A tyrosine in a surface loop, next in the chain to a glycine and a proline, is the landmark of this binding site. It belongs to the target, a gamma-glutamylcyclotransferase family protein from Ectothiorhodospira, and the design facing it is a helical minibinder of 81 residues.

The target sequence: MHEVFVYGTLLQGLRHHGVLAGAQFLGHAHLRGRLFDLGPYPALRPGPDRVRGEIYRVDAATLAHMDRLEDYDPQDPAGSLYRRVTRRAWRVDGEPREVLVYLYNARVDPRCQIPHGDYRQYLESLRGKAAP

The starting binder: SDAELDRRLLAEKKRLIKQKERVFAAMLADPKDPGFENYRAFQRLKAGFTDVALDAKDPKLKDAAWGQVKIMNDFANANGF

Predicted starting complex, target first:
Amino acid sequence: MHEVFVYGTLLQGLRHHGVLAGAQFLGHAHLRGRLFDLGPYPALRPGPDRVRGEIYRVDAATLAHMDRLEDYDPQDPAGSLYRRVTRRAWRVDGEPREVLVYLYNARVDPRCQIPHGDYRQYLESLRGKAAP
Amino acid sequence: SDAELDRRLLAEKKRLIKQKERVFAAMLADPKDPGFENYRAFQRLKAGFTDVALDAKDPKLKDAAWGQVKIMNDFANANGF
């Protein structure tokens, strides 16, 4: 079993959440990073900002399915579009946890940063305004 | 040289446009995409155009590459991807 932090299309209610159908939800959390809007999906990069997400406990089969979604090849992390790494996250009660997370391994337009680090809130704000 | 770099990036942009046409067709033909093959191909193409846009020295080439990223985002939005 593995603990994975998700911050994008895998969040509850979002397009790819079905990949986590058999997983145990462990709660809301945050970690340090920098979040970017890439259009139909976000990117997480290293950075100092607070990024909100959800932690799930997943089995090996679910983790392999997530790797396929993120185009992560454990035999070629440097060539992968996202890299699965271990980071410290903090649950809403303040307790730290070591979690797996997918970091975007390609370059981004820096103008597309989501500075508050909350992808669900960002998408909700777009529904209330003309989309960019 | 900047001219040599931009010449290579223009050729790369043209190659990516041909790949984009094939990937768009594949996404429309198989919208379920059960192994995420088309989704991954889409993401890698966008990363490629982003690299061209960031590296190009000619402003017209930069703008054209960012235009391709916008076209890809508009396609995804219009088709529910």

All the structures and outcomes here are computed by a prediction model, not measured, so real binding may differ.

That landmark is the target's Tyr41, and the binder's second helix runs across it and its neighbour Pro40. Toward one end of the interface, a binder loop meets the target's helical residues Val19, His65, Arg68 and Leu69. Toward the other, the binder reaches a target loop carrying Arg107, Val108 and Asp109. Each variant makes one replacement in the best design so far and is compared with it.

## Proline at position 36

With p.Phe36Pro, computed binding goes down sharply. The binder's Phe36 sits in the loop before the second helix and rests against the target's Val19, His65, Arg68 and Leu69, a largely greasy patch suited to an aromatic ring. With proline, the model cannot place the binder with confidence. Proline both shortens the side chain and restricts the backbone, and either could be responsible.

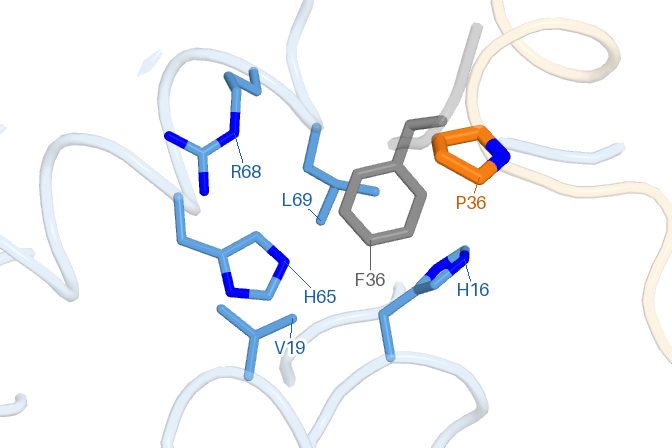
The p.Phe36Pro replacement near target His16, Val19, His65, Arg68 and Leu69, with the old side chain in gray, the new one in orange and the target's residues in blue. In every panel, a dashed line is a polar contact in that particular model; some don't hold up in repeat predictions, and the text doesn't count them.

## Tryptophan at position 43

The replacement p.Gln43Trp sends computed binding far down. In the binder's second helix, Gln43 lies against target Tyr41 and Leu81. Tryptophan keeps only Leu81, and the binder shifts: its Phe36 leaves target Val19, His65 and Leu69, while its Asn73 picks up target Pro40 and a hydrogen bond to the backbone of Leu38. The double ring is probably too bulky for the space glutamine occupies.

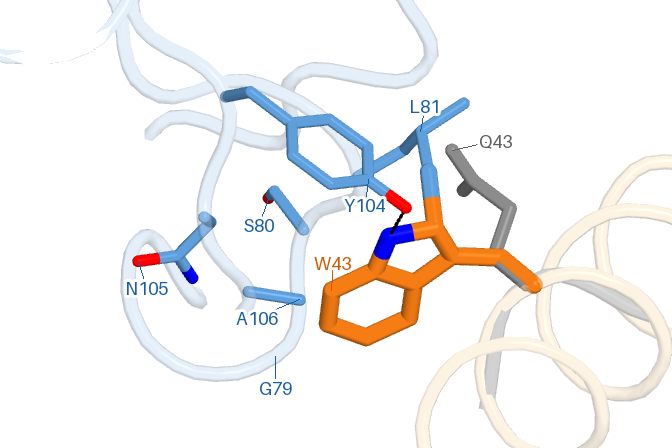
The p.Gln43Trp replacement near target Leu81 and Tyr104, with the old binder laid onto the new pose.

## Methionine at position 40

Computed binding goes down steeply with p.Arg40Met. The binder's Arg40, in the second helix, lies along target Asp71, forms a salt bridge with it and donates a hydrogen bond to the backbone of target Arg68. Methionine is long and flexible too, but can make neither polar interaction, which may be why no reliable arrangement of the complex emerges.

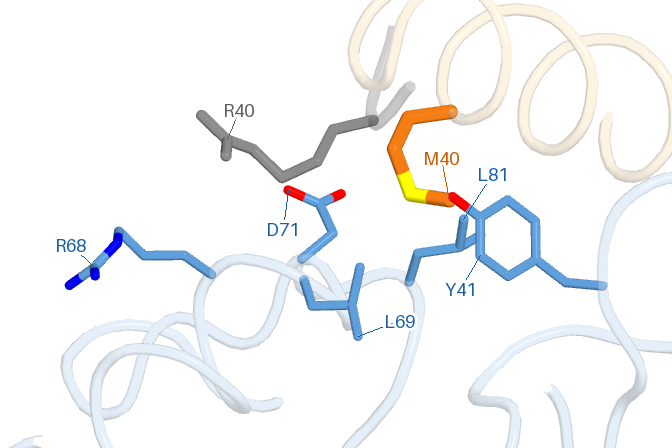
The p.Arg40Met replacement beside target Arg68, Leu69 and Asp71.

## Proline at position 54

For p.Leu54Pro, computed binding goes down by a wide margin. The binder's Leu54, farther along the second helix, leans on target Arg107, and proline still does. Elsewhere, binder Asp51 loses its salt bridge to Arg107, and binder Thr50 and Phe42 lose target Val108 and Pro40 respectively, although binder Lys46 gains a hydrogen bond to the backbone of target Gly39. Proline may distort the helix, but the loss of leucine itself could matter as well.

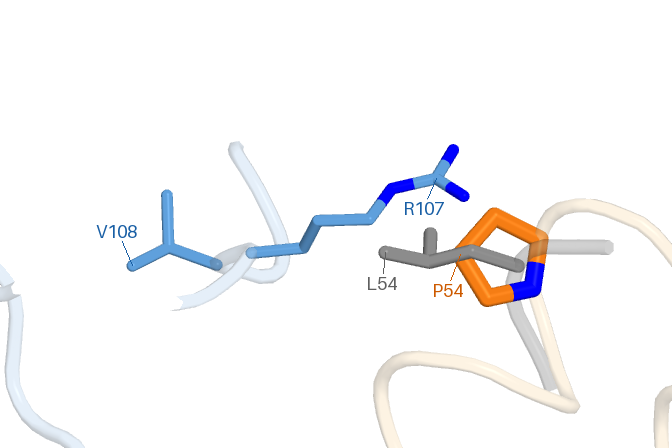
The p.Leu54Pro replacement next to target Arg107 and Val108.

## Leucine at position 36

With p.Phe36Leu, computed binding goes a long way down. Leucine only grazes target Arg68 and Asp71, leaving the patch that phenylalanine covered. Binder Tyr39 also comes away from target His16, Tyr41 and Leu69, while binder Asn73 gains contacts with target Leu38 and Pro40. Being hydrophobic appears insufficient here; the reach and flat face of the ring probably count.

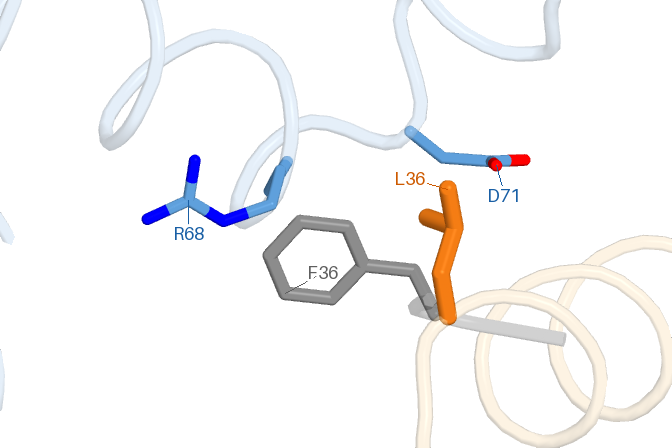
The p.Phe36Leu replacement near target Arg68 and Asp71, with the old binder laid onto the new pose.

## Phenylalanine at position 76

With p.Ala76Phe, computed binding goes up. Ala76, in the binder's third helix, touches only target Pro40. Phenylalanine keeps that contact and extends to target Arg15. Aromatic rings sit well against both proline rings and arginine side chains, so the gain plausibly comes from covering surface that alanine could not reach. This becomes the best design so far, and Phe76 is carried forward.

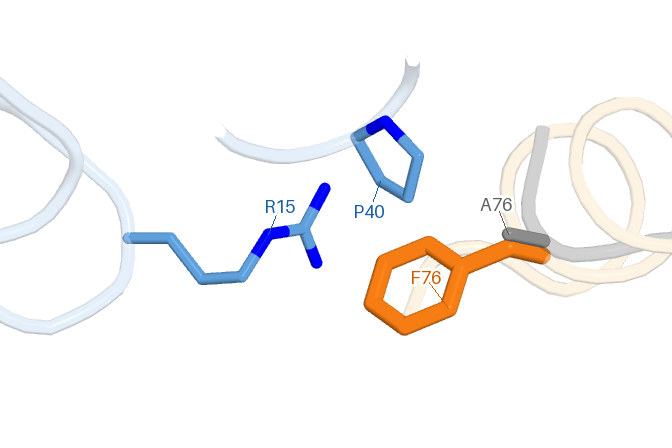
The p.Ala76Phe replacement with target Arg15 and Pro40.

## Alanine at position 54

The replacement p.Leu54Ala takes computed binding down heavily. Alanine still touches target Arg107, and binder Thr50 now does too, so the contacts offer little explanation. Since alanine is comfortable in a helix, backbone distortion cannot be the whole story at this position. Leucine's nonpolar bulk may be what both alanine and proline lack.

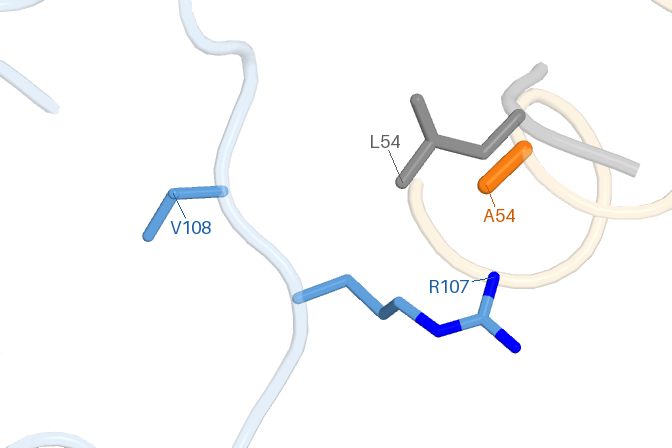
The p.Leu54Ala replacement next to target Arg107 and Val108.

## Leucine at position 46

Computed binding goes far down with p.Lys46Leu. From the second helix, the binder's Lys46 lies against target Tyr41 and donates a hydrogen bond to the backbone of target Leu38. Leucine touches Leu38, Pro40 and Tyr41 but cannot make that bond. Binder Phe36 also loses target Val19, and binder Tyr39 loses target Tyr41 and Leu69. Extra greasy contact seems a poor exchange for a polar link that may help position the helix.

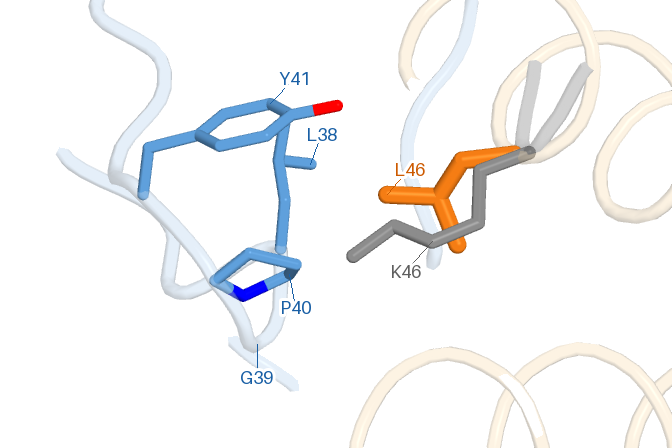
The p.Lys46Leu replacement beside target Leu38, Gly39, Pro40 and Tyr41.

## Leucine at position 40

With p.Arg40Leu, computed binding again goes down sharply. Leucine still lies against target Asp71, but the salt bridge and the hydrogen bond to the backbone of target Arg68 are gone. Binder Phe36 slips from target Val19 and His65, and binder Tyr39 from target His16. Taken with methionine, this suggests that the site needs arginine's charged, hydrogen-bonding tip.

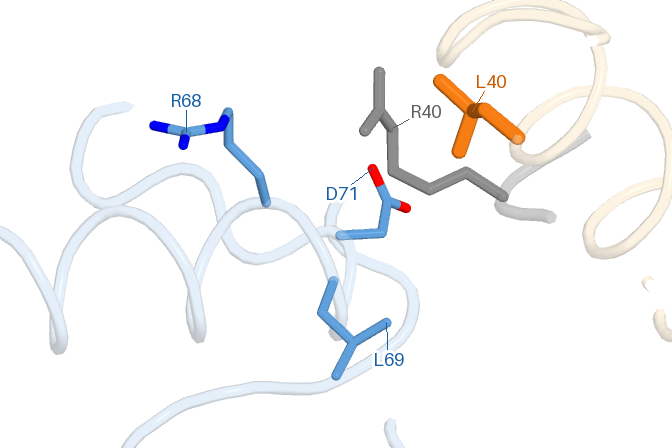
The p.Arg40Leu replacement beside target Arg68, Leu69 and Asp71.

## Serine at position 36

The replacement p.Phe36Ser brings computed binding down a great deal. Small, polar serine makes no lasting contact with the target where the ring met Val19, His65 and Leu69. As with leucine here, binder Tyr39 loses target His16, Tyr41 and Leu69, and binder Asn73 bonds to the backbone of target Leu38. The ring at 36 seems to help keep the nearby tyrosine seated.

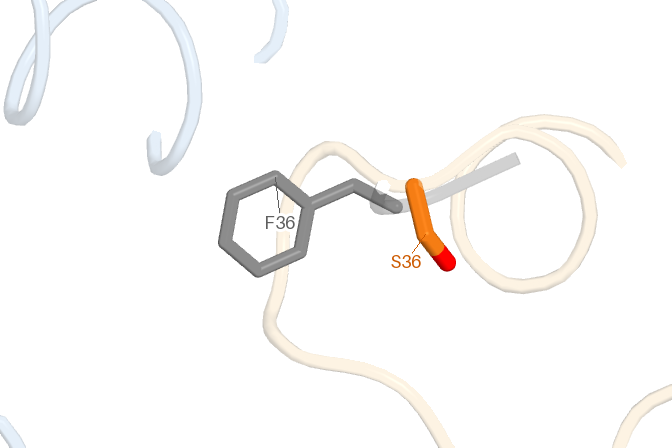
The p.Phe36Ser replacement, with the old binder laid onto the new pose and no target residue close enough to be drawn.

## Glutamate at position 54

For p.Leu54Glu, computed binding goes down steeply. An acid beside target Arg107 might be expected to form a salt bridge, but glutamate merely rests against it, as leucine did. The contacts do not account for the drop. All the replacements tried here give up a large hydrophobic side chain, which might support the binder's own fold as well as the interface.

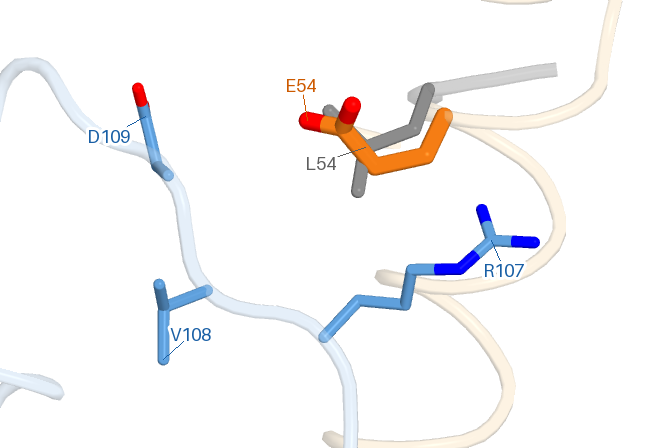
The p.Leu54Glu replacement near target Arg107, Val108 and Asp109.

## Tyrosine at position 73

With p.Asn73Tyr, computed binding goes down. Asn73, in the binder's third helix, only brushes target Leu38, Gly39 and Pro40. Tyrosine settles against Gly39 and Pro40, and binder Lys46 gains contact with target Leu38. Nothing in these contacts explains the decline, a reminder that touching more of the target does not ensure a better prediction.

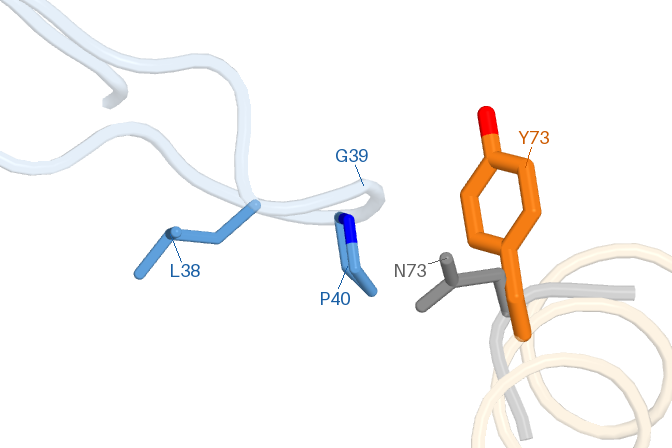
The p.Asn73Tyr replacement beside target Leu38, Gly39 and Pro40.

## Methionine at position 39

Computed binding goes down heavily with p.Tyr39Met. The binder's Tyr39, early in the second helix, fits against target His16, Tyr41 and Leu69, whereas methionine holds no stable contact. Binder Phe36 loses target Val19, His65 and Leu69, and binder Asn73 again engages target Leu38 and Pro40. The rings at 36 and 39 appear to work as a pair, since replacing either can dislodge the other.

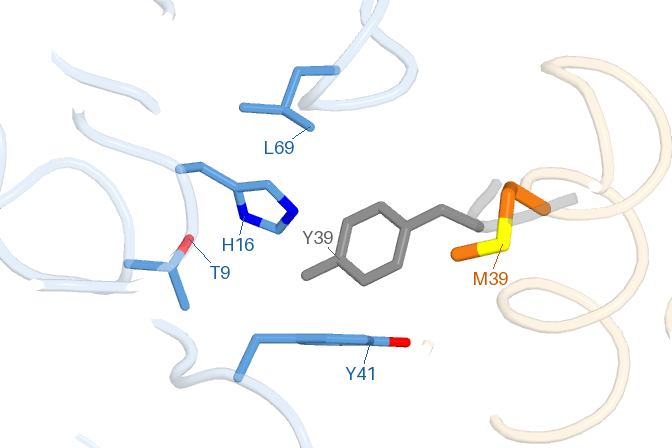
The p.Tyr39Met replacement near target Thr9, His16, Tyr41 and Leu69.

## Glutamine at position 36

The replacement p.Phe36Gln sends computed binding far down. Glutamine reaches target Leu69 but not Val19 or His65, and binder Arg44 loses its contact with target Leu81. A polar amide is probably a poor match for this patch. Like proline, leucine and serine, it lacks the broad aromatic face that seems to be needed.

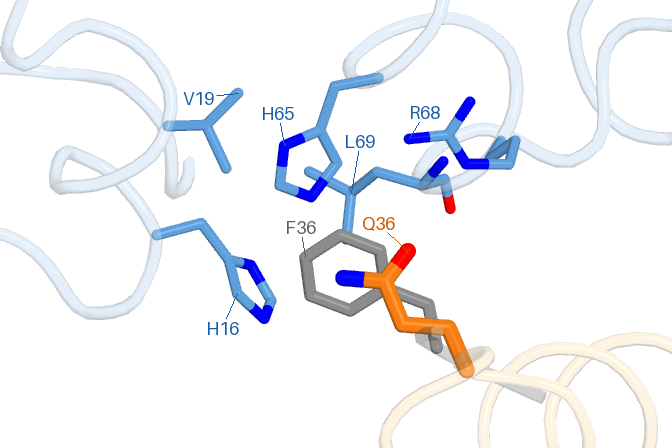
The p.Phe36Gln replacement near target Val19, His65 and Leu69.

## Histidine at position 44

With p.Arg44His, computed binding goes down by a large margin. The binder's Arg44, in the second helix, forms a salt bridge with target Asp71, bonds to the backbone of target Gly79 and lies against target Leu81. Histidine, shorter and mostly neutral, keeps everything but the salt bridge. Binder Arg40 gains links to target Asp76 and Gly79, and binder Asn73 to target Leu38, while binder Phe36 leaves target Val19, His65 and Leu69. Having both arginines on Asp71 probably helps hold this end of the binder in place.

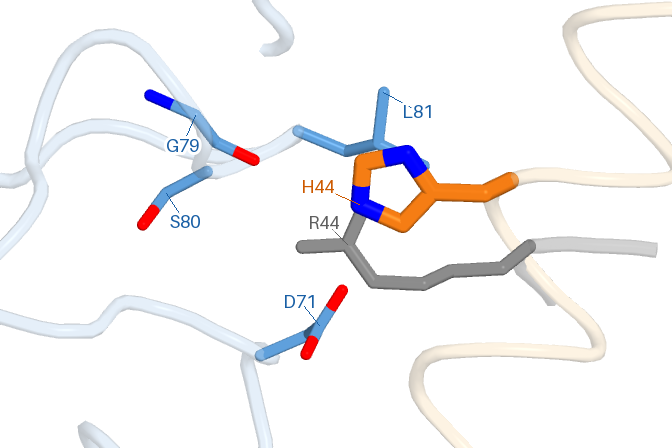
The p.Arg44His replacement with target Asp71, Gly79, Ser80 and Leu81.

## Lysine at position 12

With p.Glu12Lys, computed binding stays about the same. Position 12 lies in the binder's first helix, and neither glutamate nor lysine makes sustained contact with the target, which likely explains why reversing the charge matters so little. The best design so far keeps Glu12.

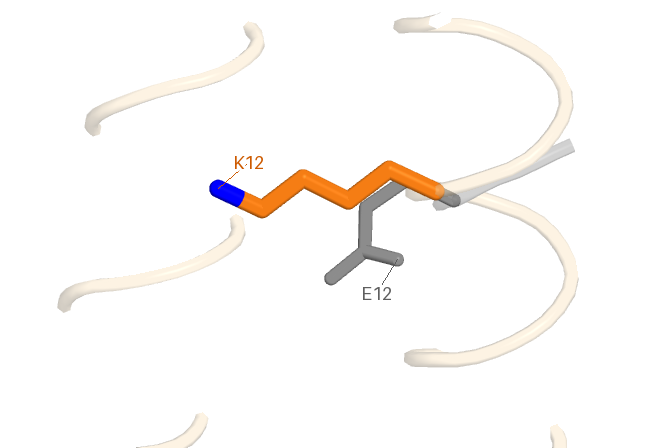
The p.Glu12Lys replacement, with no target residue close enough to be drawn.

## Tyrosine at position 46

Computed binding goes down sharply with p.Lys46Tyr. Where lysine lay along target Tyr41 and bonded to the backbone of target Leu38, tyrosine leaves the model without a trustworthy placement for the binder. Both leucine and tyrosine give up a slender chain tipped with a positive charge, which may be what fits this stretch of target loop.

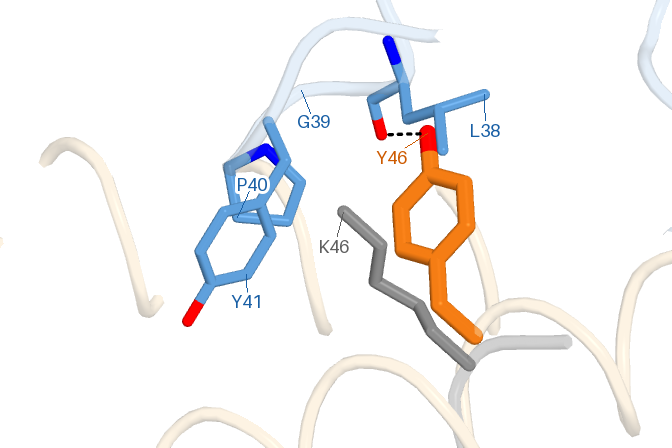
The p.Lys46Tyr replacement beside target Leu38, Gly39, Pro40 and Tyr41.

## Phenylalanine at position 77

With p.Asn77Phe, computed binding goes up. Asn77, in the binder's third helix, makes only glancing contact with target Pro40. Phenylalanine lies against both Gly39 and Pro40. Glycine has no side chain, so it plausibly offers a flat stretch of backbone for the ring to cover. Tyrosine at 73 reached the same residues and fared worse, so where the ring comes from may matter too. Phe77 is kept alongside Phe76.

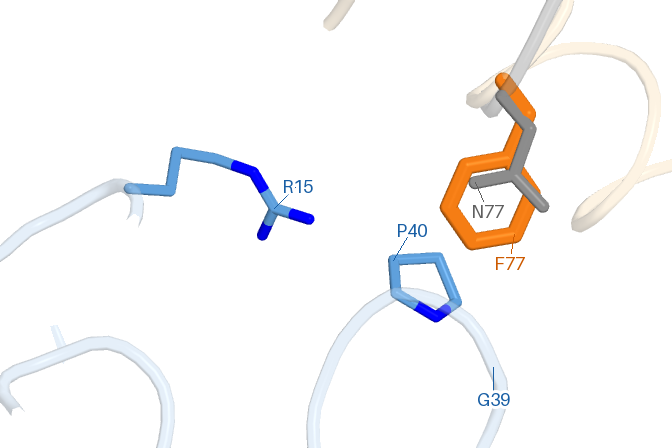
The p.Asn77Phe replacement with target Arg15, Gly39 and Pro40.

## What this target wants from a binder

The best design overall is p.Ala76Phe/p.Asn77Phe. Its computed binding is up on the starting design, and its interface is predicted with confidence.

The final sequence: SDAELDRRLLAEKKRLIKQKERVFAAMLADPKDPGFENYRAFQRLKAGFTDVALDAKDPKLKDAAWGQVKIMNDFFFANGF

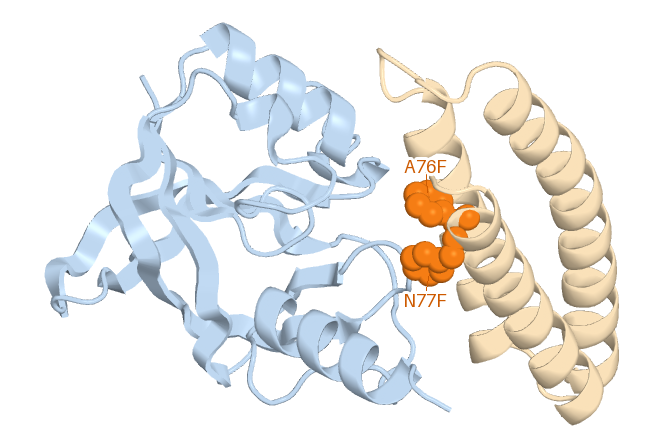
The whole final complex, with the target in pale blue, the binder in pale orange and the side chains that differ from the start, Phe76 and Phe77, as orange spheres.

The predictions favor an aromatic pair at one end of the binder: Phe36 against target Val19, His65, Arg68 and Leu69, and Tyr39 against target His16, Tyr41 and Leu69. They favor long, positively charged side chains along the second helix, with Arg40 and Arg44 pairing with target Asp71 and Lys46 bonding to the backbone of target Leu38. Binder Gln43 is preferred to a bulky tryptophan, and binder Leu54 to proline, alanine or glutamate, though the reason at 54 is uncertain.

The room for improvement appears on the third helix, where phenylalanines at 76 and 77 cover target Arg15, Gly39 and Pro40. Other binder contacts persist but were never varied directly, including Phe42 with target Pro40 and Tyr41, and the salt bridges from Asp51 and Asp55 to target Arg107.

The predictions argue against removing the rings at 36 and 39, trading the basic residues at 40, 44 and 46 for uncharged ones, or putting tyrosine at 73. They favor keeping the aromatic and charged core intact and adding nonpolar cover at 76 and 77, over the target's proline.